# Mutations in a minibinder against primosomal replication protein N

The target is primosomal replication protein N from Gammaproteobacteria.

Target sequence: MIVSQENCLVLIGEVVRTPKQSTSPAGISHSQFSIDHKSIQNEAGMNRQAFVRIQVVATGDLSHLTRELIAGNVVKVTGFINRHESRNGNPLLALHAQQIEMIN

Starting binder sequence: SNFDDDEENEELFEIMKDYFLDEFEESFEEFAERNGLSKEEGLEEYMELYADFLDGFGYSEDFVEEFREAVVERILQ

Co-folded model of the target and the binder:
Amino acid sequence: MIVSQENCLVLIGEVVRTPKQSTSPAGISHSQFSIDHKSIQNEAGMNRQAFVRIQVVATGDLSHLTRELIAGNVVKVTGFINRHESRNGNPLLALHAQQIEMIN
Amino acid sequence: SNFDDDEENEELFEIMKDYFLDEFEESFEEFAERNGLSKEEGLEEYMELYADFLDGFGYSEDFVEEFREAVVERILQ
């Protein structure tokens, strides 16, 4: 089955805590952090409060842009979502960042 | 808080495990060649480098062991 390659999430959120930075033995830099999004959306004519916390992963050169982030900073993250699994088999969603903009 | 960090670390580890496994799979042969090691020797040594890296970053021994098992399953199977 052919499926569109569109997979784009744009989310503005508040950084929950300082991103965890690492460089693997392969020499690839990674940054991991969570953001909290809060908004009011229109859903079928009703006001719906949206609140979501999502894990953001930035890899390679993009990870360097996160070095200055601290808890409370507001960022706009553009990327794609992918499913991962916890040890319990529960799905975990991650936002794989392709662009990160400081809004503050 | 260390307890809050531990729970978040578990989730982040599960997400990052896929990244580290992909990196490992894509690069261990080059690592072995660069260091003059056989494929088997390189695999073992590279796995220890990743284990040390994960431990030094603060992942639990359980997560490090989970990573070792995943390497064996993905690459040796």
């Amino acid at each position: 089955m052919i499926v569109s390659q569109e997979n784009c999430l744009v989310l503005i959120g508040e950084v929950v805590r300082t991103p965890k930075q690492s460089t693997s033995p392969a020499g690839i830099s990674h940054s991991q952090f969570s953001i909290d999004h809060k908004s009011i959306q229109n859903e079928a004519g009703m006001n719906r409060q949206a609140f979501v916390r999502i894990q953001v992963v930035a890899t390679g050169d993009l990870s360097h842009l996160t070095r200055e982030l601290i808890a409370g900073n507001v960022v706009k993250v553009t990327g794609f979502i992918n499913r991962h699994e916890s040890r319990n088999g529960n799905p975990l969603l991650a936002l794989h960042a392709q662009q990160i903009e400081m809004i503050n | 808080s260390n307890f809050d960090d531990d729970e978040e670390n578990e989730e982040l580890f599960e997400i990052m495990k896929d990244y580290f496994l992909d990196e490992f799979e894509e690069s261990f042969e080059e690592f072995a060649e660069r260091n003059g090691l056989s494929k088997e020797e390189g695999l073992e040594e590279y796995m220890e480098l990743y284990a040390d890296f994960l431990d030094g970053f603060g992942y639990s021994e359980d997560f490090v062991e989970e990573f070792r098992e995943a390497v064996v399953e993905r690459i040796l199977q």

All structures described here, and all effects on binding, are computational predictions rather than measurements.

## L12Y/F20H

The double mutation L12Y/F20H is predicted to diminish binding. In helix 1 of the starting binder, L12 rests against target Q32 and Q55, and F20 against target S24 and H30. The mutant cannot be placed on the target with confidence, so its contacts are unknown. Both mutations add polar groups that may be costly to bury, but their effects cannot be separated. The starting binder remains the parent sequence.

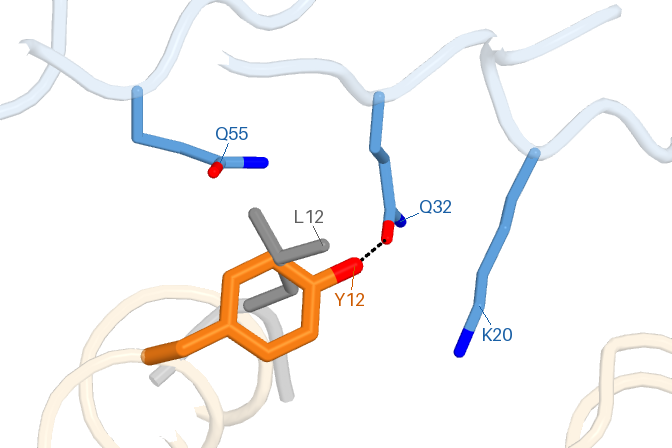
Binder mutation L12Y near target K20, Q32 and Q55, with the old side chain in gray, the new one in orange and target residues in blue. In every panel, a dashed line is a polar contact in that particular model; the text counts only contacts that most of the models share.

## L49Q

L49Q leaves predicted binding essentially unchanged. L49, in binder helix 2, touches P25 in a target loop, and glutamine does the same. Its methylene groups probably stand in for leucine against the proline ring. The parent sequence keeps L49.

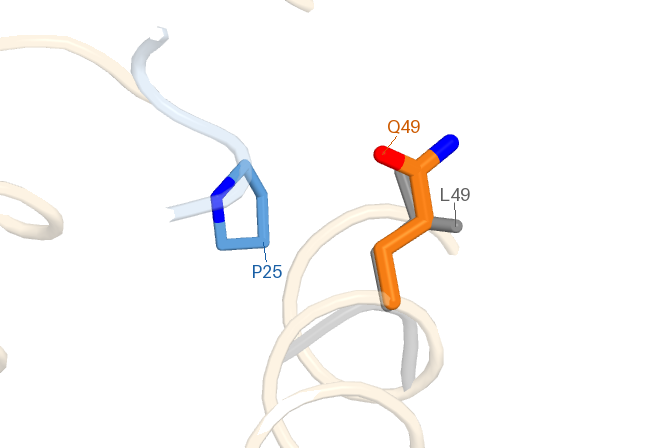
Binder mutation L49Q beside target P25.

## L12F/F57M

Together, L12F and F57M are predicted to boost binding greatly. In binder helix 1, F12 keeps the leucine's contact with target Q32 and exchanges target Q55 for the hydrophobic V57. In helix 2, F57 lies along target K20, Q21 and S22, whereas M57 touches only S22.

A larger nonpolar side chain reaching a valine on the target's strands is a plausible source of the gain, although neither mutation is tested alone. The contrast with L12Y/F20H could reflect the tyrosine hydroxyl or the different accompanying mutation. This mutant becomes the parent sequence.

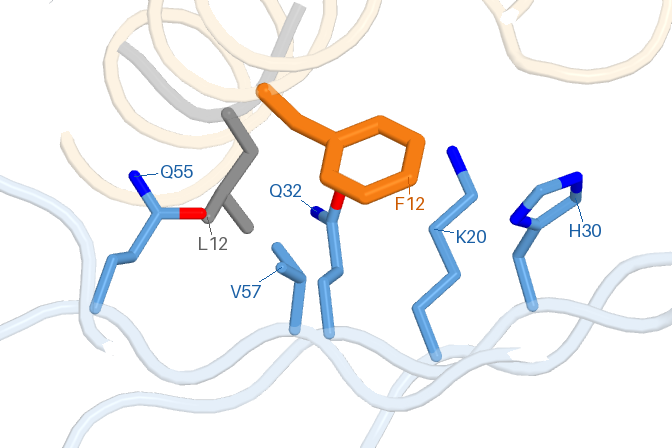
Binder mutation L12F with target K20, H30, Q32, Q55 and V57.

## E23K

E23K is predicted to diminish binding sharply. E23, in binder helix 1, forms hydrogen bonds with target S24 and H30 and lies against target A26 and I28. Lysine touches only H30 and makes neither bond.

The binder also shifts on the target. Among the resulting changes, binder E14 gains a hydrogen bond to the backbone of target R87, while binder E11 loses its bond to target Q55. A carboxylate can accept hydrogen bonds and a lysine ammonium group cannot, so the mutation probably removes an anchor that holds the helix in place. E23 is retained.

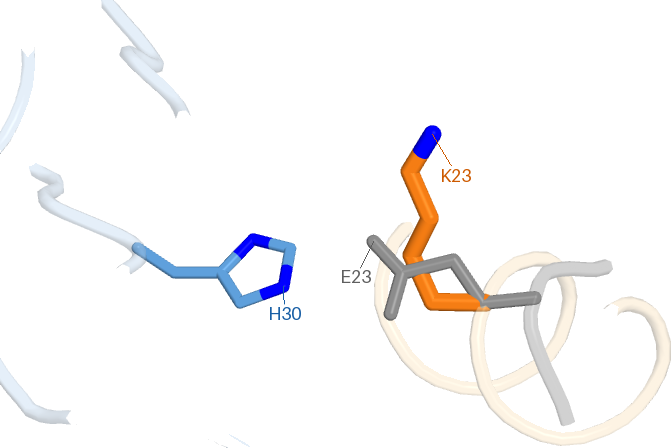
Binder mutation E23K near target H30, with the old binder superimposed on the new pose.

## E11W

The E11W mutant shows diminished binding in the prediction. In binder helix 1, E11 touches target L92 and forms a hydrogen bond with target Q55. Tryptophan preserves only the L92 contact, and a backbone hydrogen bond between binder D62 and target R87 also disappears. The indole finds no new partner, so it seems to offer nothing in return for the lost polar interactions. The mutation is not carried forward.

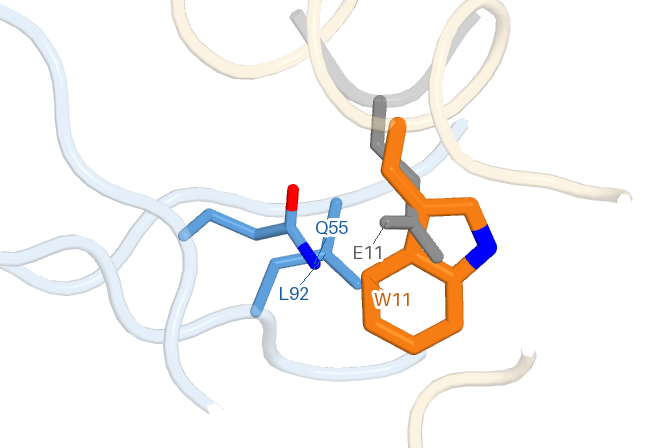
Binder mutation E11W with target Q55 and L92.

## F63L

A boost in binding is predicted for F63L. Phenylalanine and leucine at this position in binder helix 3 both contact the target loop residue R87, so the local contacts do not explain the gain.

The differences lie elsewhere. Binder E10 forms a salt bridge with target R87, and binder F12 gains a contact with target K20 and a backbone hydrogen bond with target Q32, while the backbone bond between binder D62 and target R87 is lost. The smaller side chain may let helix 1 settle more favorably. F63L joins L12F/F57M in the parent sequence.

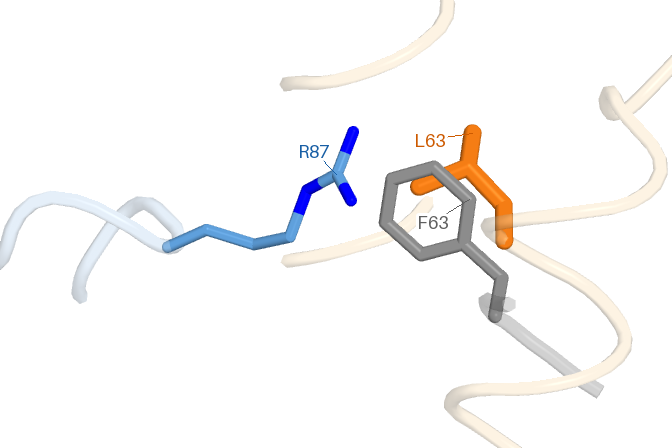
Binder mutation F63L beside target R87.

## E14K/F53N

Combining E14K with F53N is predicted to diminish binding severely. F53, in binder helix 2, covers the target stretch from S22 to P25, of which asparagine reaches only P25. In helix 1, E14 lies against target S86 and R87, whereas lysine contacts target E85. Binder Y59 gains a hydrogen bond to target Q32, and binder F12 loses touch with target K20.

Removing a broad aromatic surface and placing a positive charge near target R87 could each be costly, and this mutant does not distinguish between them. Neither mutation is kept.

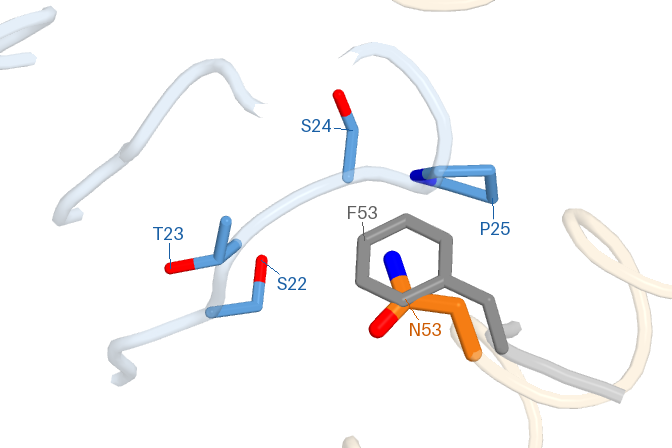
Binder mutation F53N with target S22, T23, S24 and P25.

## E10A/Y46G

Predicted binding diminishes with E10A/Y46G. Alanine in binder helix 1 removes the salt bridge from E10 to target R87. Y46, in helix 2, only grazes target P25 and A26, and neither new residue makes a lasting target contact. The lost interaction with R87 may matter, but glycine also tends to destabilize helices, so the cost could equally arise within the binder. The parent sequence is unchanged.

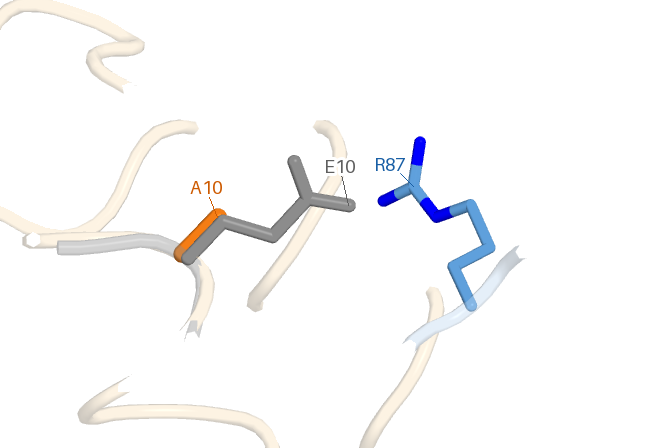
Binder mutation E10A near target R87.

## E10Y

E10Y has little effect on predicted binding. The salt bridge to target R87 is again lost, but tyrosine lies against target S86 and R87 and forms a hydrogen bond with the R87 backbone. These contacts appear to compensate, suggesting that binder position 10 can engage this loop without a negative charge. E10 stays in the parent sequence.

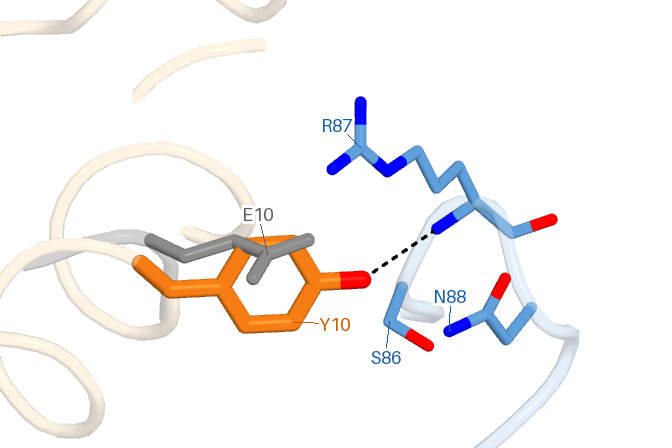
Binder mutation E10Y with target S86, R87 and N88.

## M16Y

The M16Y mutant is predicted to bind about as well as the parent sequence. M16, in binder helix 1, sits against target H30, Q32 and V57. Tyrosine keeps the H30 and V57 contacts and adds hydrogen bonds to the backbone of target S31 and A58.

Other contacts rearrange. Binder F12 gains target V57 but loses target K20 and its backbone bond with Q32, and the salt bridge to target R87 passes from binder E10 to E14. The gains and losses plausibly cancel, and the mutation is not adopted.

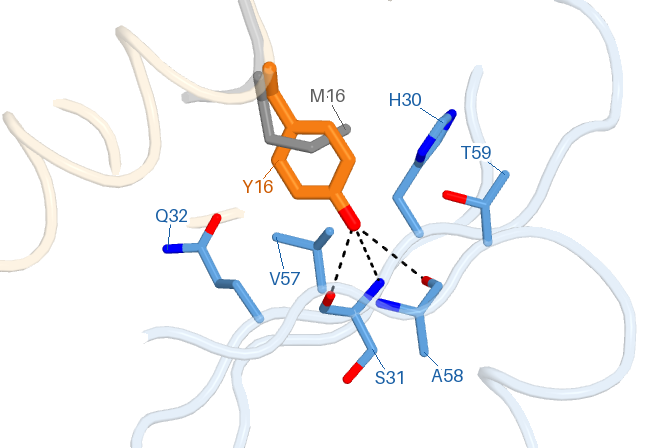
Binder mutation M16Y among target H30, S31, Q32, V57, A58 and T59.

## E23W/Y46M

E23W/Y46M is predicted to diminish binding. Tryptophan at binder position 23 spreads over target S24, I28, H30 and T59 but lacks the glutamate's hydrogen bonds to S24 and H30. Binder M46, like the tyrosine it replaces, only brushes the target loop. Binder M16, Y50 and F53 lose contact with target V57, S24 and S22, respectively, although F53 gains target H30.

As with E23K, the result suggests that the hydrogen bonds of E23 are hard to replace, though Y46M may also contribute. Both mutations are discarded.

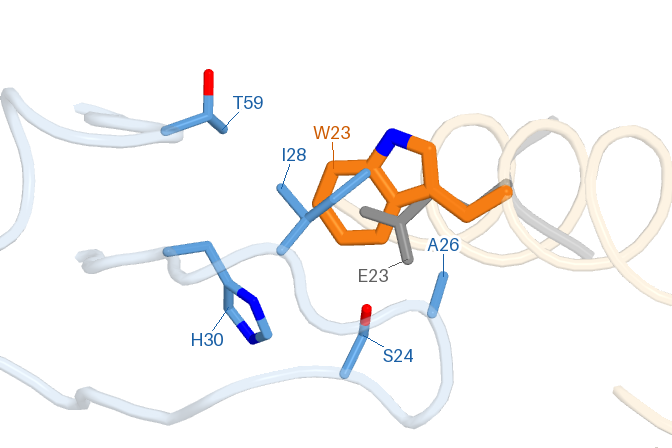
Binder mutation E23W with target S24, A26, I28, H30 and T59.

## I15W

With I15W, binding is predicted to diminish. I15, in binder helix 1, fits against target Q55, H84, L92 and A94. Tryptophan retains H84 and A94 but trades Q55 and L92 for V57 and H96.

Nearby, binder N9 loses its hydrogen bond to target K20, and binder F12 loses both its K20 contact and its backbone bond with target Q32. New interactions, including a salt bridge from binder E14 to target R87, apparently do not compensate. The indole may be too bulky to fit without disturbing its neighbors, and I15 is retained.

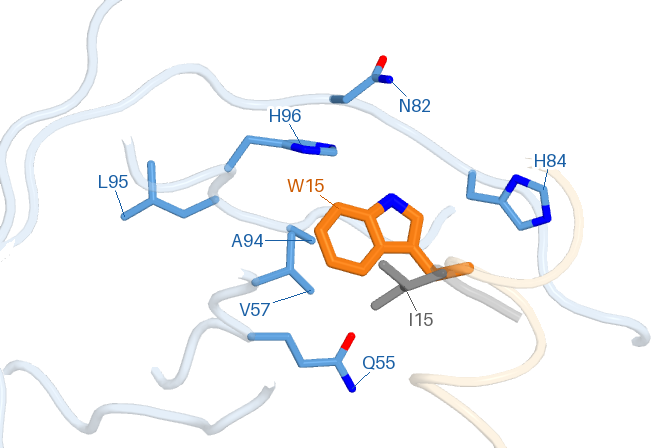
Binder mutation I15W with target Q55, V57, N82, H84, A94, L95 and H96.

## Y19H

No appreciable change in binding is predicted for Y19H. In binder helix 1, Y19 forms hydrogen bonds with target N82 and H96 and leans on target H84 and H96. Histidine gives these up and touches target H30. This tolerance suggests that the tyrosine's hydrogen bonds bring little net benefit. The parent sequence stays as it is.

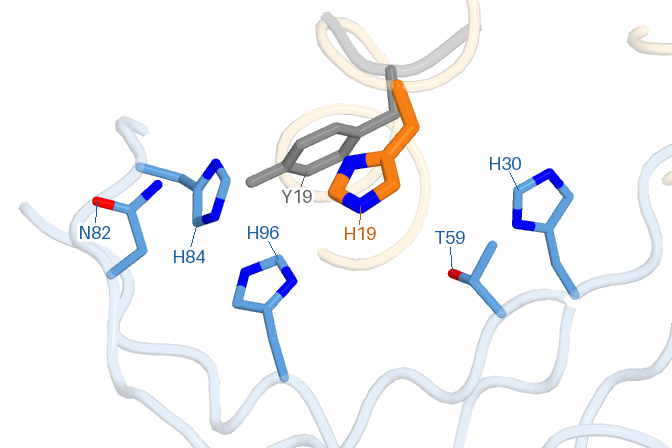
Binder mutation Y19H near target H30, T59, N82, H84 and H96.

## E23K/F53I

The pair E23K/F53I is predicted to diminish binding greatly. In the parent sequence, E23 forms hydrogen bonds with target S24 and H30, and F53 spans target S22 to P25. The mutant yields no reliable binding arrangement to compare with these contacts. E23K alone was very damaging in an earlier parent sequence and could account for the result, so the effect of isoleucine at binder position 53 remains unknown. Neither mutation is carried forward.

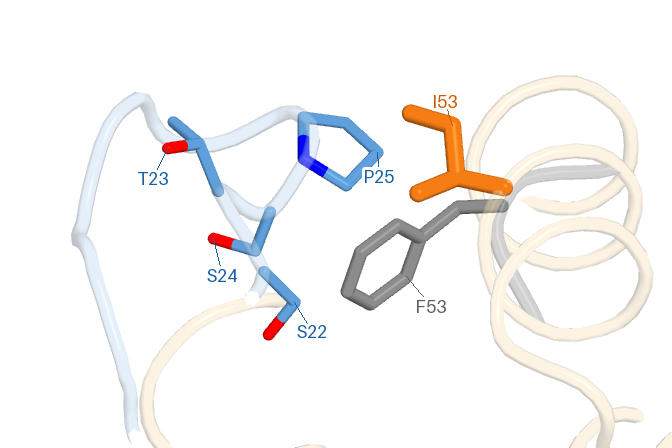
Binder mutation F53I with target S22, T23, S24 and P25, the mutant being superimposed on the earlier design's pose.

## E14Y

E14Y is roughly neutral for predicted binding. Tyrosine in binder helix 1 preserves the glutamate's contacts with target S86 and R87, extends to target E85 and forms a hydrogen bond with R87. Meanwhile, binder E66 loses its salt bridge to the same arginine. One interaction with R87 seems simply to replace another, and the parent sequence keeps E14.

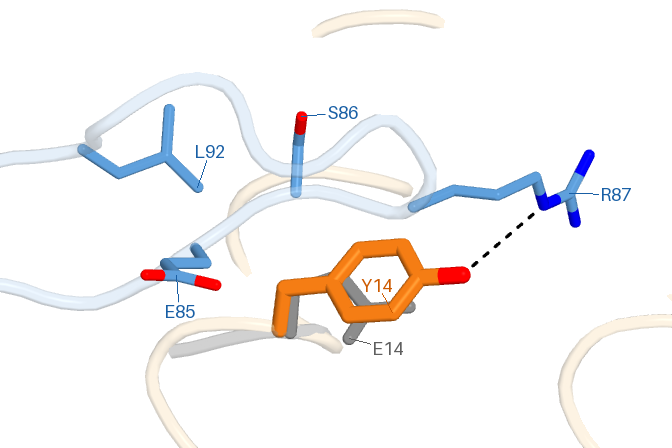
Binder mutation E14Y with target E85, S86, R87 and L92.

## Y19F

Y19F is predicted to boost binding. Removing the hydroxyl eliminates the hydrogen bonds to target N82 and H96, but the ring stays against target H84 and H96 and now also meets target H30 and V57. Binder D18 gains a contact with target H84, while binder N9 loses its hydrogen bond to target K20.

A buried hydroxyl must give up its bonds to water, and its new partners can constrain the position of the ring. Phenylalanine may avoid both costs and fit more closely. This reading also suits Y19H, which loses the same bonds without gaining such broad packing. Y19F enters the parent sequence.

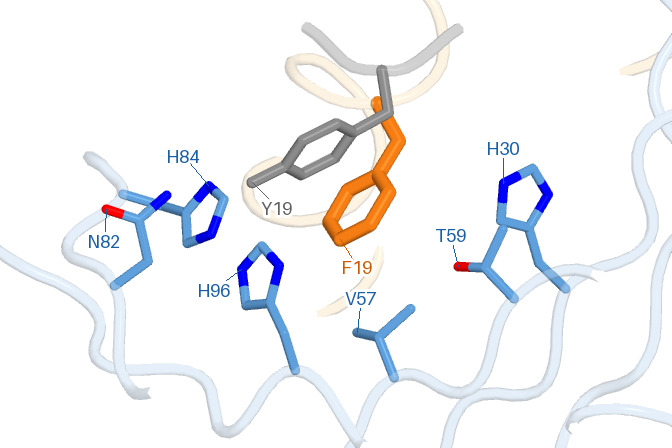
Binder mutation Y19F among target H30, V57, T59, N82, H84 and H96.

## V64I

Predicted binding stays about the same with V64I. Neither valine nor isoleucine at this position in binder helix 3 makes a persistent contact with the target, so the extra methylene group probably has little influence on the interface. The mutation is not kept.

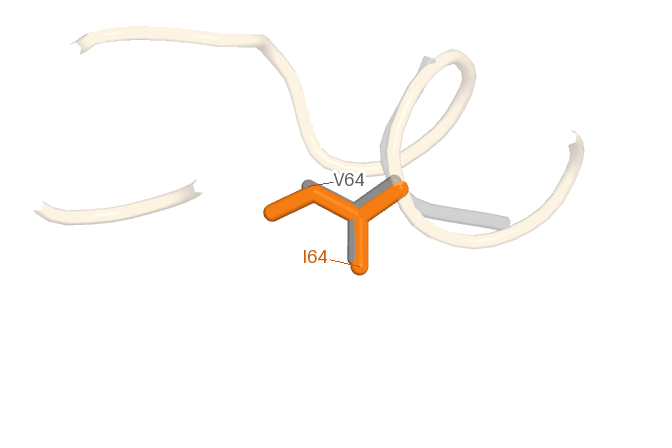
Binder mutation V64I, with no target residue close enough to be drawn.

## The L12F/Y19F/F57M/F63L binder

The best design carries L12F/Y19F/F57M/F63L. Its interface is modelled with confidence, and together these mutations are predicted to boost binding greatly over the starting binder.

Final binder sequence: SNFDDDEENEEFFEIMKDFFLDEFEESFEEFAERNGLSKEEGLEEYMELYADFLDGMGYSEDLVEEFREAVVERILQ

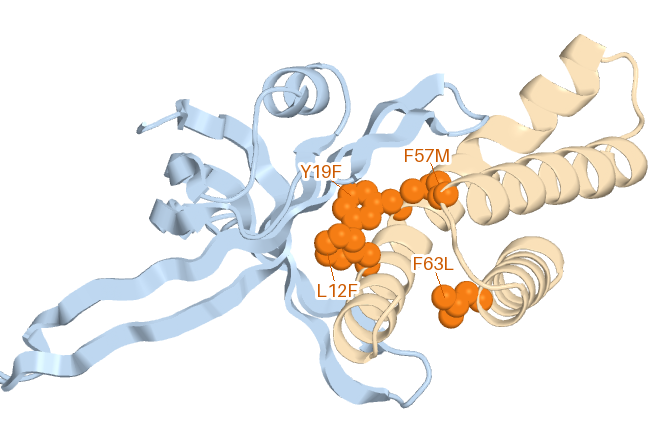
The final complex, with the target in pale blue, the binder in pale orange and the side chains that differ from the start as orange spheres.

## What the predictions favor against this target

The predictions favor a nonpolar face on binder helix 1, laid across the target strands that carry H30, Q32, Q55, V57, H84, L92, A94 and H96. Phenylalanine suits binder position 19 better than tyrosine or histidine, and it also appears at position 12, where its benefit is seen only together with M57. Position 15 prefers isoleucine to the larger tryptophan, while position 16 accepts methionine or tyrosine.

Polar contacts flank this face. Binder E23, bonded to target S24 and H30, is the clearest requirement, and glutamate is also preferred to tryptophan at position 11. In the final model, binder E8 pairs with target R17, and binder E10 and D62 with target R87. The contacts around R87 are adaptable, since tyrosine is tolerated at binder position 10 or 14. Leucine is favored over phenylalanine at position 63, probably through an indirect effect.

On binder helix 2, F53 covers target S22 to P25 with support from Y50, and an aromatic ring seems worth keeping there, although F53 is only ever changed alongside another residue. Position 49 takes leucine or glutamine.

The predictions argue most directly against lysine at binder position 23 and tryptophan at position 11 or 15. Double mutants also suggest caution with added polarity at positions 12 and 20, lysine at 14, tryptophan at 23, glycine at 46 and smaller side chains at 53. Extra bulk or extra hydrogen bonds do not by themselves boost predicted binding, which appears to depend more on close nonpolar packing with the E23 anchor intact.